# Mutating a nanobody against a Pannonibacter PilZ domain protein

The starting design is a nanobody that sits across strands and neighbouring loops of a PilZ domain-containing protein from Pannonibacter, leaning mainly on its CDR2 and the adjoining framework. All structures and binding effects here are computed, and none has been measured.

Target: MTRATPARTGHRFRPPQLKPALRARMRGGRLKTEDGADITPCTLFDAESGETGALIEVKVTLPPRVLVLDEQDQTVCPASVLWHHGRQAALSLTGQPMLASRHQGLQI

Starting nanobody: QVQLVESGGGLVQPGGSLRLSCAASGFTFSSTIMYWVRQPPGKGLEWVSGINESGRLAIYADSVEGRFTIIRDNDKKMVYLQMTSLKTEDTAVYYCAKGSKTGRRGGIDYEGQGTQVTVSS

Structure prediction before any mutation:
């Protein structure tokens, strides 16, 4: 299945933006490399379509795959970066969350 | 003890504007994610907006995106909700809320009595 490409119209193209879920569940977070090194703090939220959103204050380039540390649940989960525009990234969680205290390779 | 005191509600006509205020005390305000939630008549609480600790990043429920703006002032320990283009479905008691620091899932704490917003023609 292929995703349809947005058609050009009389309106200016707008970058993508996640719709927050009705219970968006904003919480502190941190994005890390797969090796566990810090990339950036962030604010996580749940999106309506099931992605995990990340709000990022600093300008940073994200790798295609990251670890997502959820500071509310104290869990870490691998994720694919679907897109990153401006101060928002869309993440697709690709594994099961695990307690951060049990994840090998996290750098503190 | 944590205190969140909402104010600024009132009766407005559809299309009108209103600014809600929330005075916060009793916790480390500048390190806490802040929210507005609302309770429409006869319904449960629904989330409206959230703003990160610095105040630089905010998200909104789809139903209010483009019409409402959440703002915080960390020096004054205040949160605001600037509402424009108000609709009758925005009628609710609005609560200021804070995120939980304890790691509770979905933890949103609210403590105040709320402020009533009524949008009626």
């Amino acid at each position: 299945m292929t995703r349809a490409t947005p058609a050009r119209t009389g309106h200016r193209f707008r970058p993508p933006q996640l719709k927050p879920a009705l219970r968006a569940r904003m919480r502190g977070g941190r994005l890390k490399t797969e090796d566990g090194a810090d990339i950036t703090p962030c604010t996580l939220f749940d999106a309506e379509s099931g992605e995990t959103g990340a709000l990022i204050e600093v300008k940073v380039t994200l790798p295609p795959r990251v670890l997502v540390l959820d500071e509310q649940d104290q869990t870490v989960c691998p994720a694919s970066v679907l897109w990153h525009h401006g101060r928002q990234a869309a993440l697709s969680l690709t594994g099961q969350p695990m307690l951060a205290s049990r994840h090998q390779g996290l750098q503190i | 003890q944590v205190q969140l005191v909402e104010s600024g509600g009132g009766l407005v006509q559809p299309g009108g504007s209103l600014r809600l205020s929330c005075a916060a005390s009793g916790f480390t305000f500048s390190s806490t994610i802040m929210y507005w939630v609302r309770q429409p008549p006869g319904k449960g609480l629904e989330w409206v907006s959230g703003i990160n600790e610095s105040g630089r990043l905010a998200i909104y429920a789809d139903s209010v995106e483009g019409r409402f703006t959440i703002i915080r002032d960390n020096d004054k320990k205040m949160v605001y909700l600037q509402m424009t283009s108000l609709k009758t479905e925005d009628t609710a008691v609005y609560y200021c809320a804070k995120g939980s620091k304890t790691g509770r899932r979905g933890g949103i704490d609210y403590e105040g009595q709320g402020t009533q917003v009524t949008v009626s023609s």

Numbering is sequential along each chain, with no antibody scheme. The nanobody's Ile59 lies in a hydrophobic patch formed by target Pro20, Met26, Phe45 and Leu55. Around it, the nanobody's Ile33 and Tyr35 meet target Met26, and its Trp47 covers target Pro20 and Ala24. On the polar side, its Asn52, Ser54 and Arg56 gather around target Glu57, while its Asp62 forms a salt bridge with target Lys19. Every mutation is in the nanobody and is made on the parent, the best design so far.

## Leu57Lys and Gly106Tyr

Leu57 rests against target Leu55, Ile56, Glu57 and Arg87, while Gly106 grazes target Arg23 and Arg25. The mutant ranks far worse and cannot be placed reliably. Lysine may be unwelcome beside Arg87, though the bulky tyrosine could also be responsible.

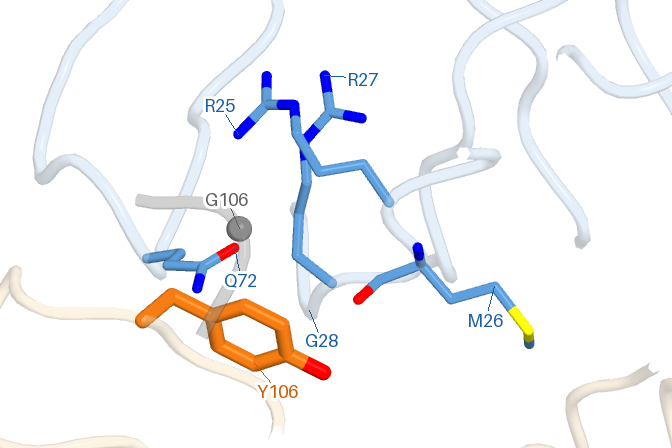
Gly106Tyr overlaid on the parent's pose near target Arg25 and Arg27, with the old residue gray, the new one orange and the target blue. Throughout, dashed lines are the polar contacts of just the one model drawn; some don't hold up in repeat predictions, and the text doesn't count them.

## Asn52Tyr, Arg105Leu and Gly106Trp

Asn52 touches target Thr43 and hydrogen-bonds to target Glu57. Arg105 has no lasting contact, and Gly106 skims target Arg23 and Arg25. Computed binding drops sharply, leaving no dependable pose. A ring at 52 may not fit where the small amide does, but the other mutations cloud that reading.

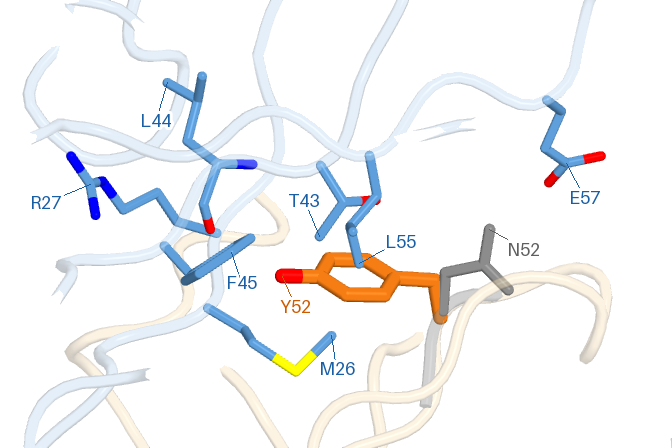
Asn52Tyr overlaid on the parent's pose, with target Met26, Thr43 and Glu57.

## Ile33Ala, Arg56Thr and Gly106Ser

Ile33 lies against target Met26 and Arg27, Arg56 pairs with target Glu57, and Gly106 is peripheral. The predicted effect is strongly negative. No convincing complex forms, perhaps because hydrophobic cover and a salt bridge are removed together.

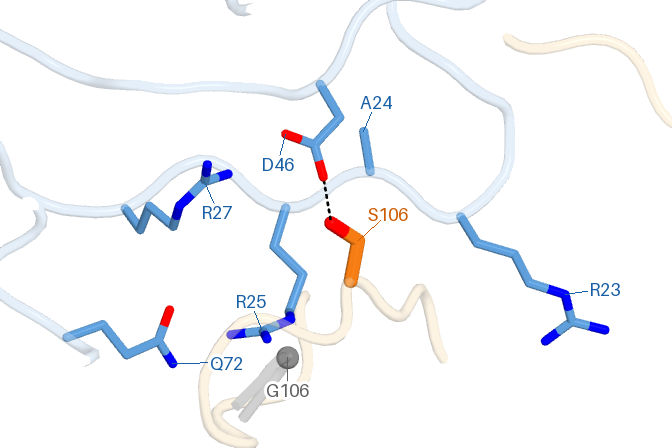
Gly106Ser with target Arg23, Arg25 and Arg27.

## Ile59Ser and Gly103Asn

Ile59 fills the target's hydrophobic patch, whereas Gly103 only brushes target Gln72. By the model, this mutant is far less likely to bind, and its position is unresolved. A small, polar serine would cover the patch poorly, making it the likelier cause.

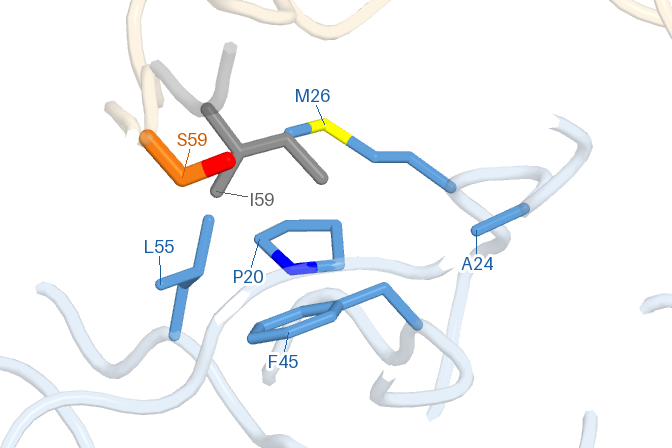
Ile59Ser with target Pro20, Met26, Phe45 and Leu55.

## Asn52Thr and Gly106Asp

Asn52 bridges target Thr43 and Glu57, and Gly106 sits just within reach of target Arg23 and Arg25. This mutant ranks better and becomes the parent. Thr52 keeps both the packing and the hydrogen bond, while Asp106 remains marginal. The contacts do not explain the gain, although a negative charge near the arginines might help.

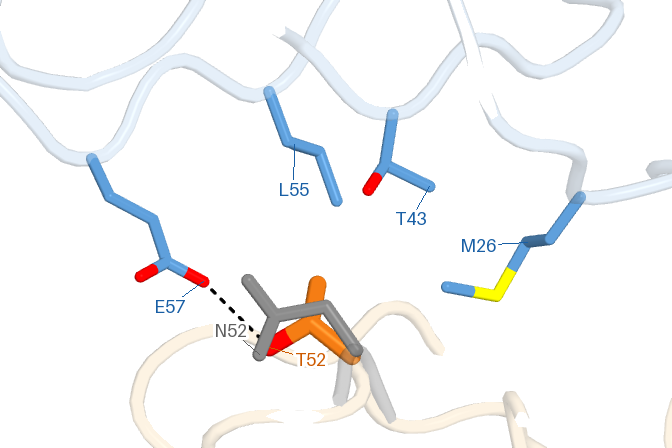
Asn52Thr with target Thr43 and Glu57.

## Tyr35Gln, Arg56Gln and Leu57Gly

Tyr35 leans on target Met26 and hydrogen-bonds to its backbone. Arg56 now simply rests on target Glu57, and Leu57 spans target Leu55, Ile56, Glu57 and Arg87. Computed binding goes up, so all three mutations carry forward. Gln56 stays against Glu57 and adds a hydrogen bond to Arg87, while Gln35 hardly reaches Met26 and Gly57 hardly reaches Glu57. Replacing a positive charge near Arg87 with a neutral partner may outweigh the lost contacts.

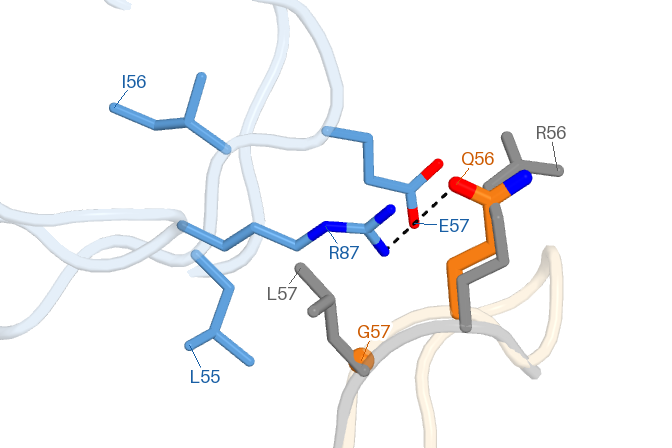
Leu57Gly and Arg56Gln with target Leu55, Glu57 and Arg87.

## Ile33Met and Ile59Leu

Ile33 contacts target Met26 and Arg27, and Ile59 occupies the hydrophobic patch. The pair is expected to reduce affinity. Leu59 keeps the same partners and Met33 even adds target Thr43, so lost contacts are not the explanation. The stiffer, β-branched isoleucines may simply fit better.

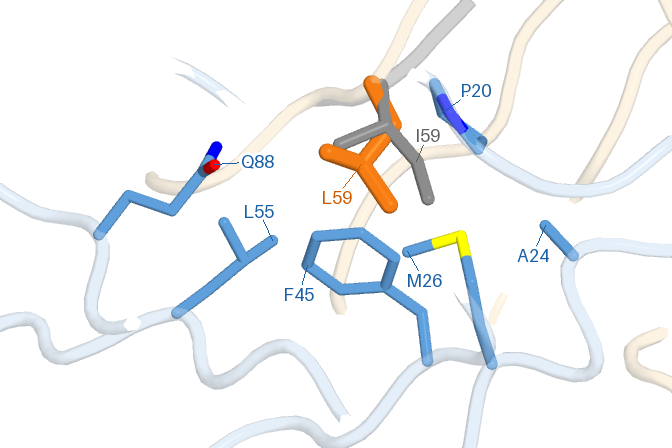
Ile59Leu with target Pro20, Met26, Phe45 and Leu55.

## Ser54Arg and Lys101Leu

Ser54 hydrogen-bonds to target Glu57, and Lys101 lightly touches target Glu71 and Gln72. The mutant ranks far below the parent, with no trustworthy pose. Arginine complements glutamate in charge, but may be too long to replace serine's close hydrogen bond.

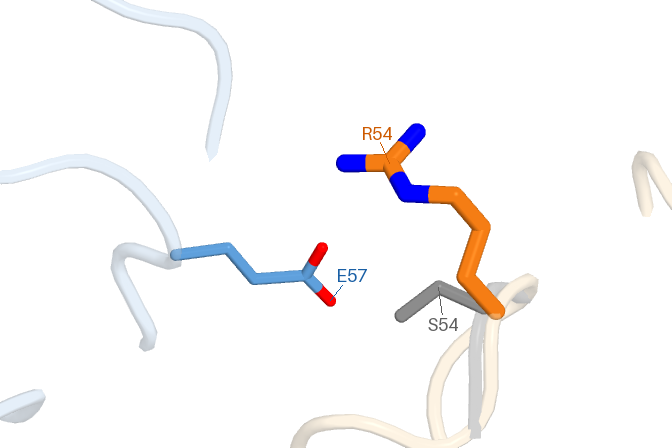
Ser54Arg overlaid on the parent's pose, with target Glu57.

## Ile51Glu and Arg105Phe

Ile51 has only a glancing contact with target Met26, as Arg105 now does with target Arg25. Predicted binding falls steeply and the complex is left undefined. Position 51 usually points into a nanobody's core, so a charge there could unsettle CDR2.

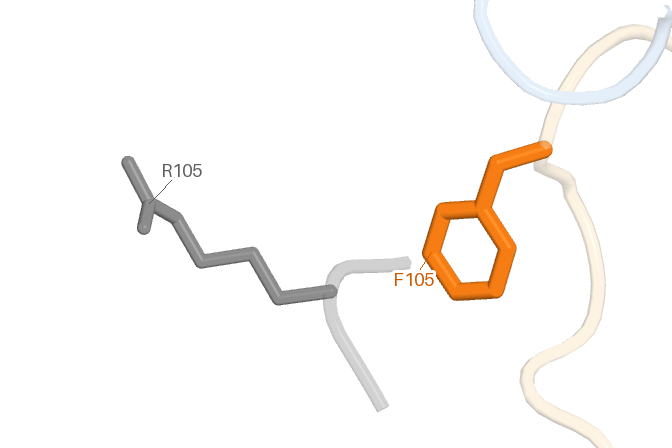
Arg105Phe overlaid on the parent's pose, with no target residue near enough to draw.

## Gly50Leu, Ile51Met and Gly103His

Gly50 and Ile51 graze target Met26, and Gly103 skirts target Gln72 and Asp73. The model finds binding much less likely and settles on no clear arrangement. Leucine at 50 could crowd Met26, though its effect is not isolated.

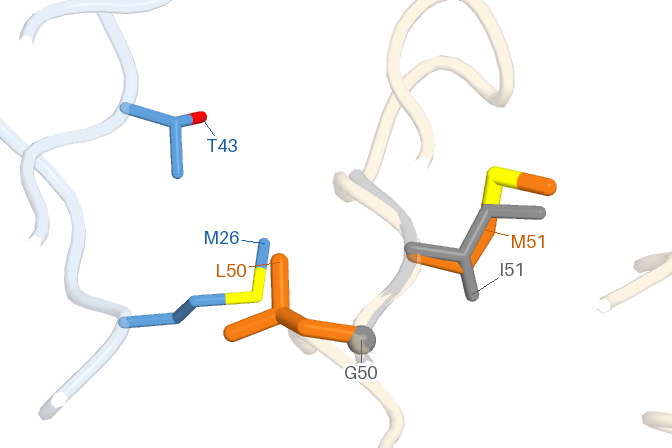
Gly50Leu and Ile51Met overlaid on the parent's pose, with target Met26 and Thr43.

## Gly103Ile and Asp106Tyr

Both positions lie at the rim, Gly103 by target Gln72 and Asp73, and Asp106 by target Arg23 and Arg25. The predicted effect is large and negative, with no reliable placement. Little direct contact is at stake, so the added bulk may instead distort CDR3.

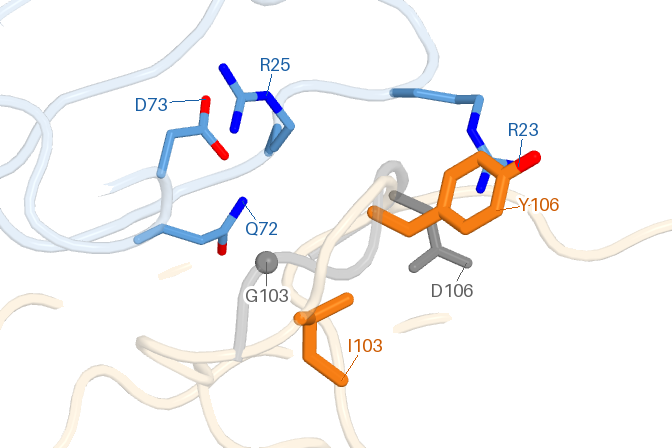
Gly103Ile and Asp106Tyr with target Arg23, Arg25, Gln72 and Asp73.

## Ser100Ile and Arg105Lys

Ser100 just reaches target Gln72, and Arg105 just reaches target Arg25. This pair ranks far worse and yields no credible pose. Such faint contacts do not account for the loss.

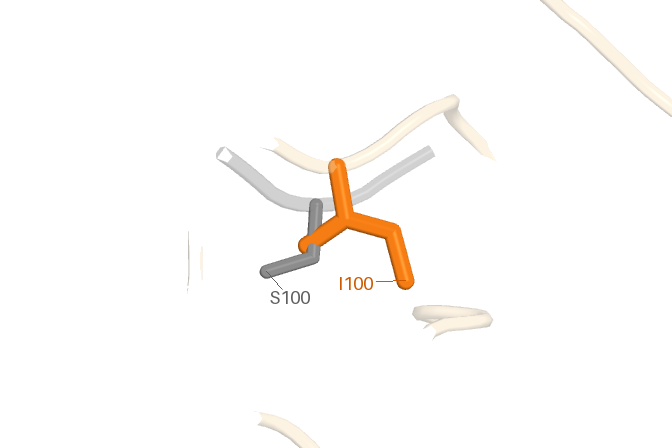
Ser100Ile, with no target residue near enough to draw.

## Gly57Ile and Asp106Gly

Gly57 scarcely meets target Glu57, and Asp106 only brushes target Arg23 and Arg25. The mutations are expected to enhance affinity, and this mutant becomes the parent. Ile57 nestles against target Leu55, Glu57 and Arg87, the nanobody's Ile33 gains target Thr43, and Gly106 has no persistent partner. Restored packing at 57 is the plausible source of the gain, though the two mutations are not separated.

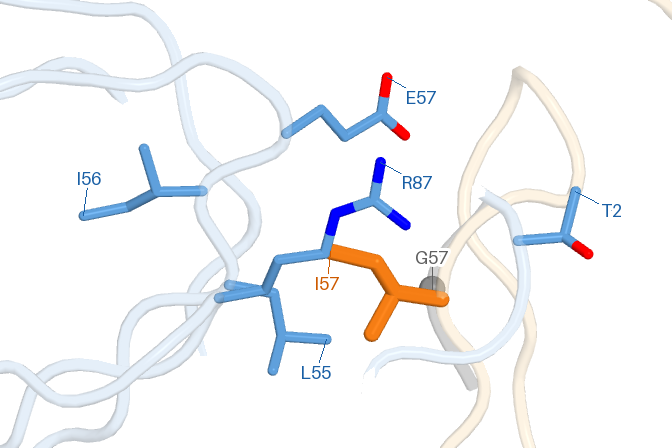
Gly57Ile with target Leu55, Glu57 and Arg87.

## Gly50Thr and Ile57Met

Gly50 sits at the edge of target Met26, and Ile57 lies on target Leu55, Glu57 and Arg87. Computed binding goes down a long way, and the pose becomes uncertain. As with leucine earlier, position 50 may lack room for a side chain, or flexible methionine may replace isoleucine poorly.

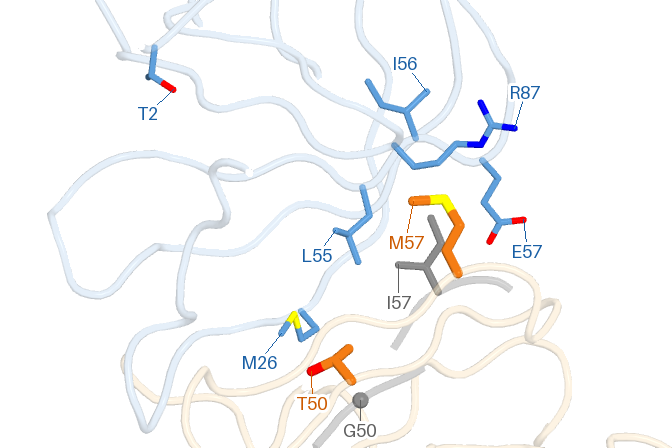
Ile57Met and Gly50Thr with target Met26, Leu55, Glu57 and Arg87.

## Gly103Asp, Arg104Leu and Arg105Tyr

Gly103 grazes target Asp73, Arg104 grazes target Gln72 and Asp73, and Arg105 has no regular partner in this parent. The mutant ranks far worse. Tyr105 now lies against target Arg23, but Asp103 and Leu104 hold no contact. Adding an acid and removing arginines may make the loop less suited to the acidic Asp73.

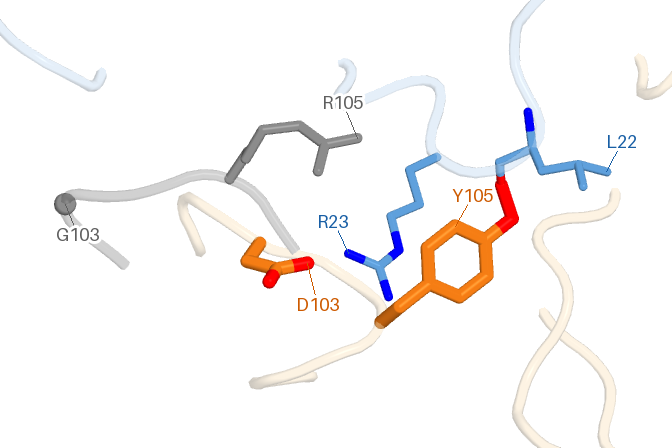
Gly103Asp and Arg105Tyr with target Leu22 and Arg23, the parent overlaid on the mutant's pose.

## Ile33Ala and Gln56Thr

Ile33 covers target Met26, Arg27 and Thr43, while Gln56 touches target Glu57 and hydrogen-bonds to target Arg87. A large loss of affinity is predicted. Ala33 only skims Met26 and Thr43. Thr56 hydrogen-bonds to Glu57 and makes a backbone hydrogen bond with Arg87, and the nanobody's Trp47 gains a backbone-to-backbone bond with target Leu22. These bonds apparently cannot replace the packing at 33, consistent with the earlier mutant carrying Ile33Ala.

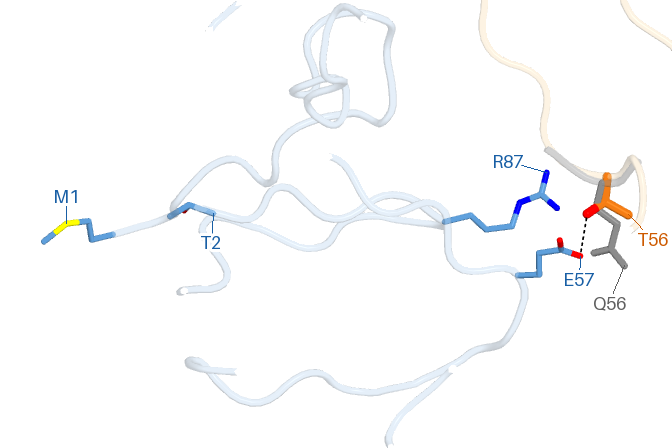
Gln56Thr with target Glu57 and Arg87.

## Gln56Arg and Ile57Gly

Gln56 and Ile57 both engage target Glu57 and Arg87, and Ile57 also reaches target Leu55. Binding becomes far less likely by the model. Arg56 makes a backbone hydrogen bond with Arg87 but brings like charges together, Gly57 retains only a trace of contact with Glu57, and the nanobody's Ile33 loses target Thr43. Repulsion and lost packing probably combine, since glycine was tolerated earlier beside Gln56.

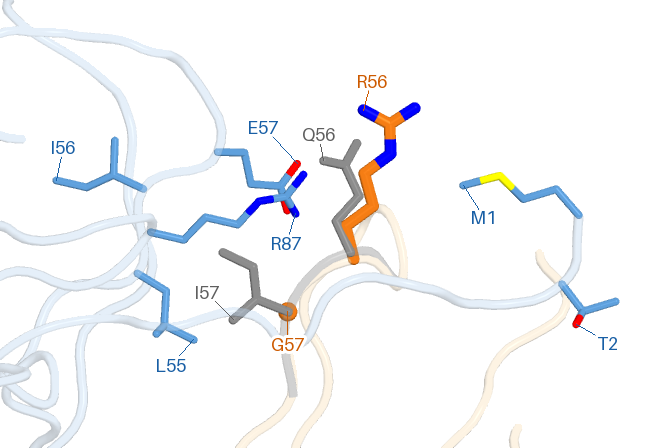
Gln56Arg and Ile57Gly with target Leu55, Glu57 and Arg87.

## Thr52Lys and Gly103Asp

Thr52 hydrogen-bonds to target Glu57, and Gly103 lightly touches target Asp73. The predicted effect is strongly negative, with no well-defined complex. Lysine, like tyrosine before it, may be too large for position 52, and Asp103 could be repelled by Asp73.

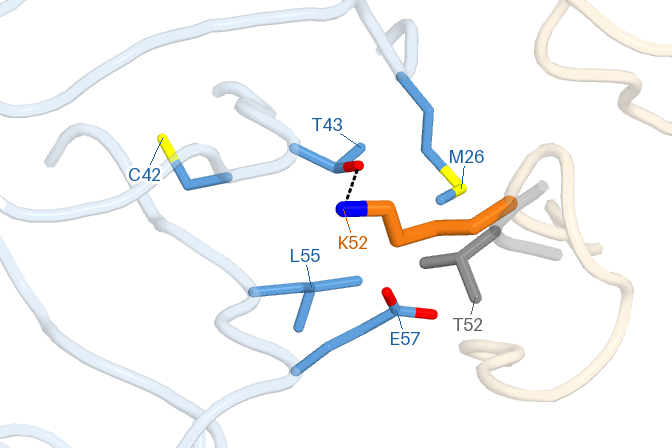
Thr52Lys with target Met26, Thr43 and Glu57.

## Tyr35Gln, Asn52Thr, Arg56Gln and Leu57Ile together

The best design is the parent produced by Gly57Ile and Asp106Gly. With position 106 back to glycine, it differs from the start by these four mutations. It ranks far better than the start, and its predicted interface is moderately confident.

Final nanobody: QVQLVESGGGLVQPGGSLRLSCAASGFTFSSTIMQWVRQPPGKGLEWVSGITESGQIAIYADSVEGRFTIIRDNDKKMVYLQMTSLKTEDTAVYYCAKGSKTGRRGGIDYEGQGTQVTVSS

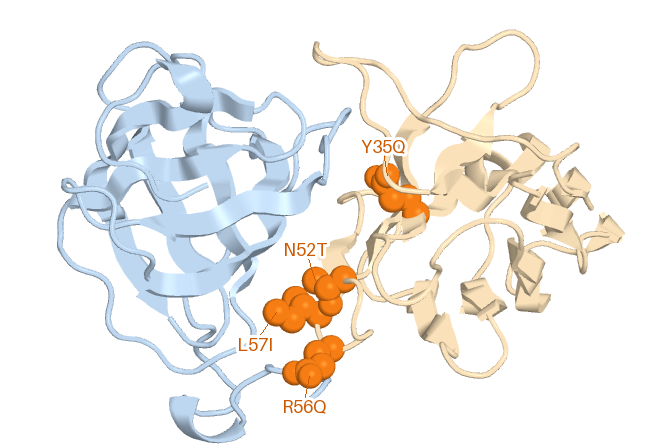
The whole final complex, with the target pale blue, the nanobody pale orange and the side chains that differ from the start as orange spheres.

## What this target wants from a binder

The predictions favor hydrophobic cover around target Met26 and Leu55, best supplied here by isoleucines at nanobody positions 33, 57 and 59. Around target Glu57 they favor small hydrogen-bonding side chains at nanobody 52 and 54, with a neutral glutamine at 56 that also reaches target Arg87. Glutamine at nanobody 35 is enough to touch Met26. The nanobody's Trp47 and Asp62 retain their starting contacts, though neither is tested by mutation.

The predictions disfavor shrinking nanobody residue 33 or 59, enlarging 50, and placing long, positive side chains at 52, 54, 56 or 57, however inviting target Glu57 looks. CDR3 makes little contact, yet every mutant that adds a large hydrophobic residue there or replaces Gly103 ranks far worse. Because the mutations always come in groups, each preference for a single position remains an inference.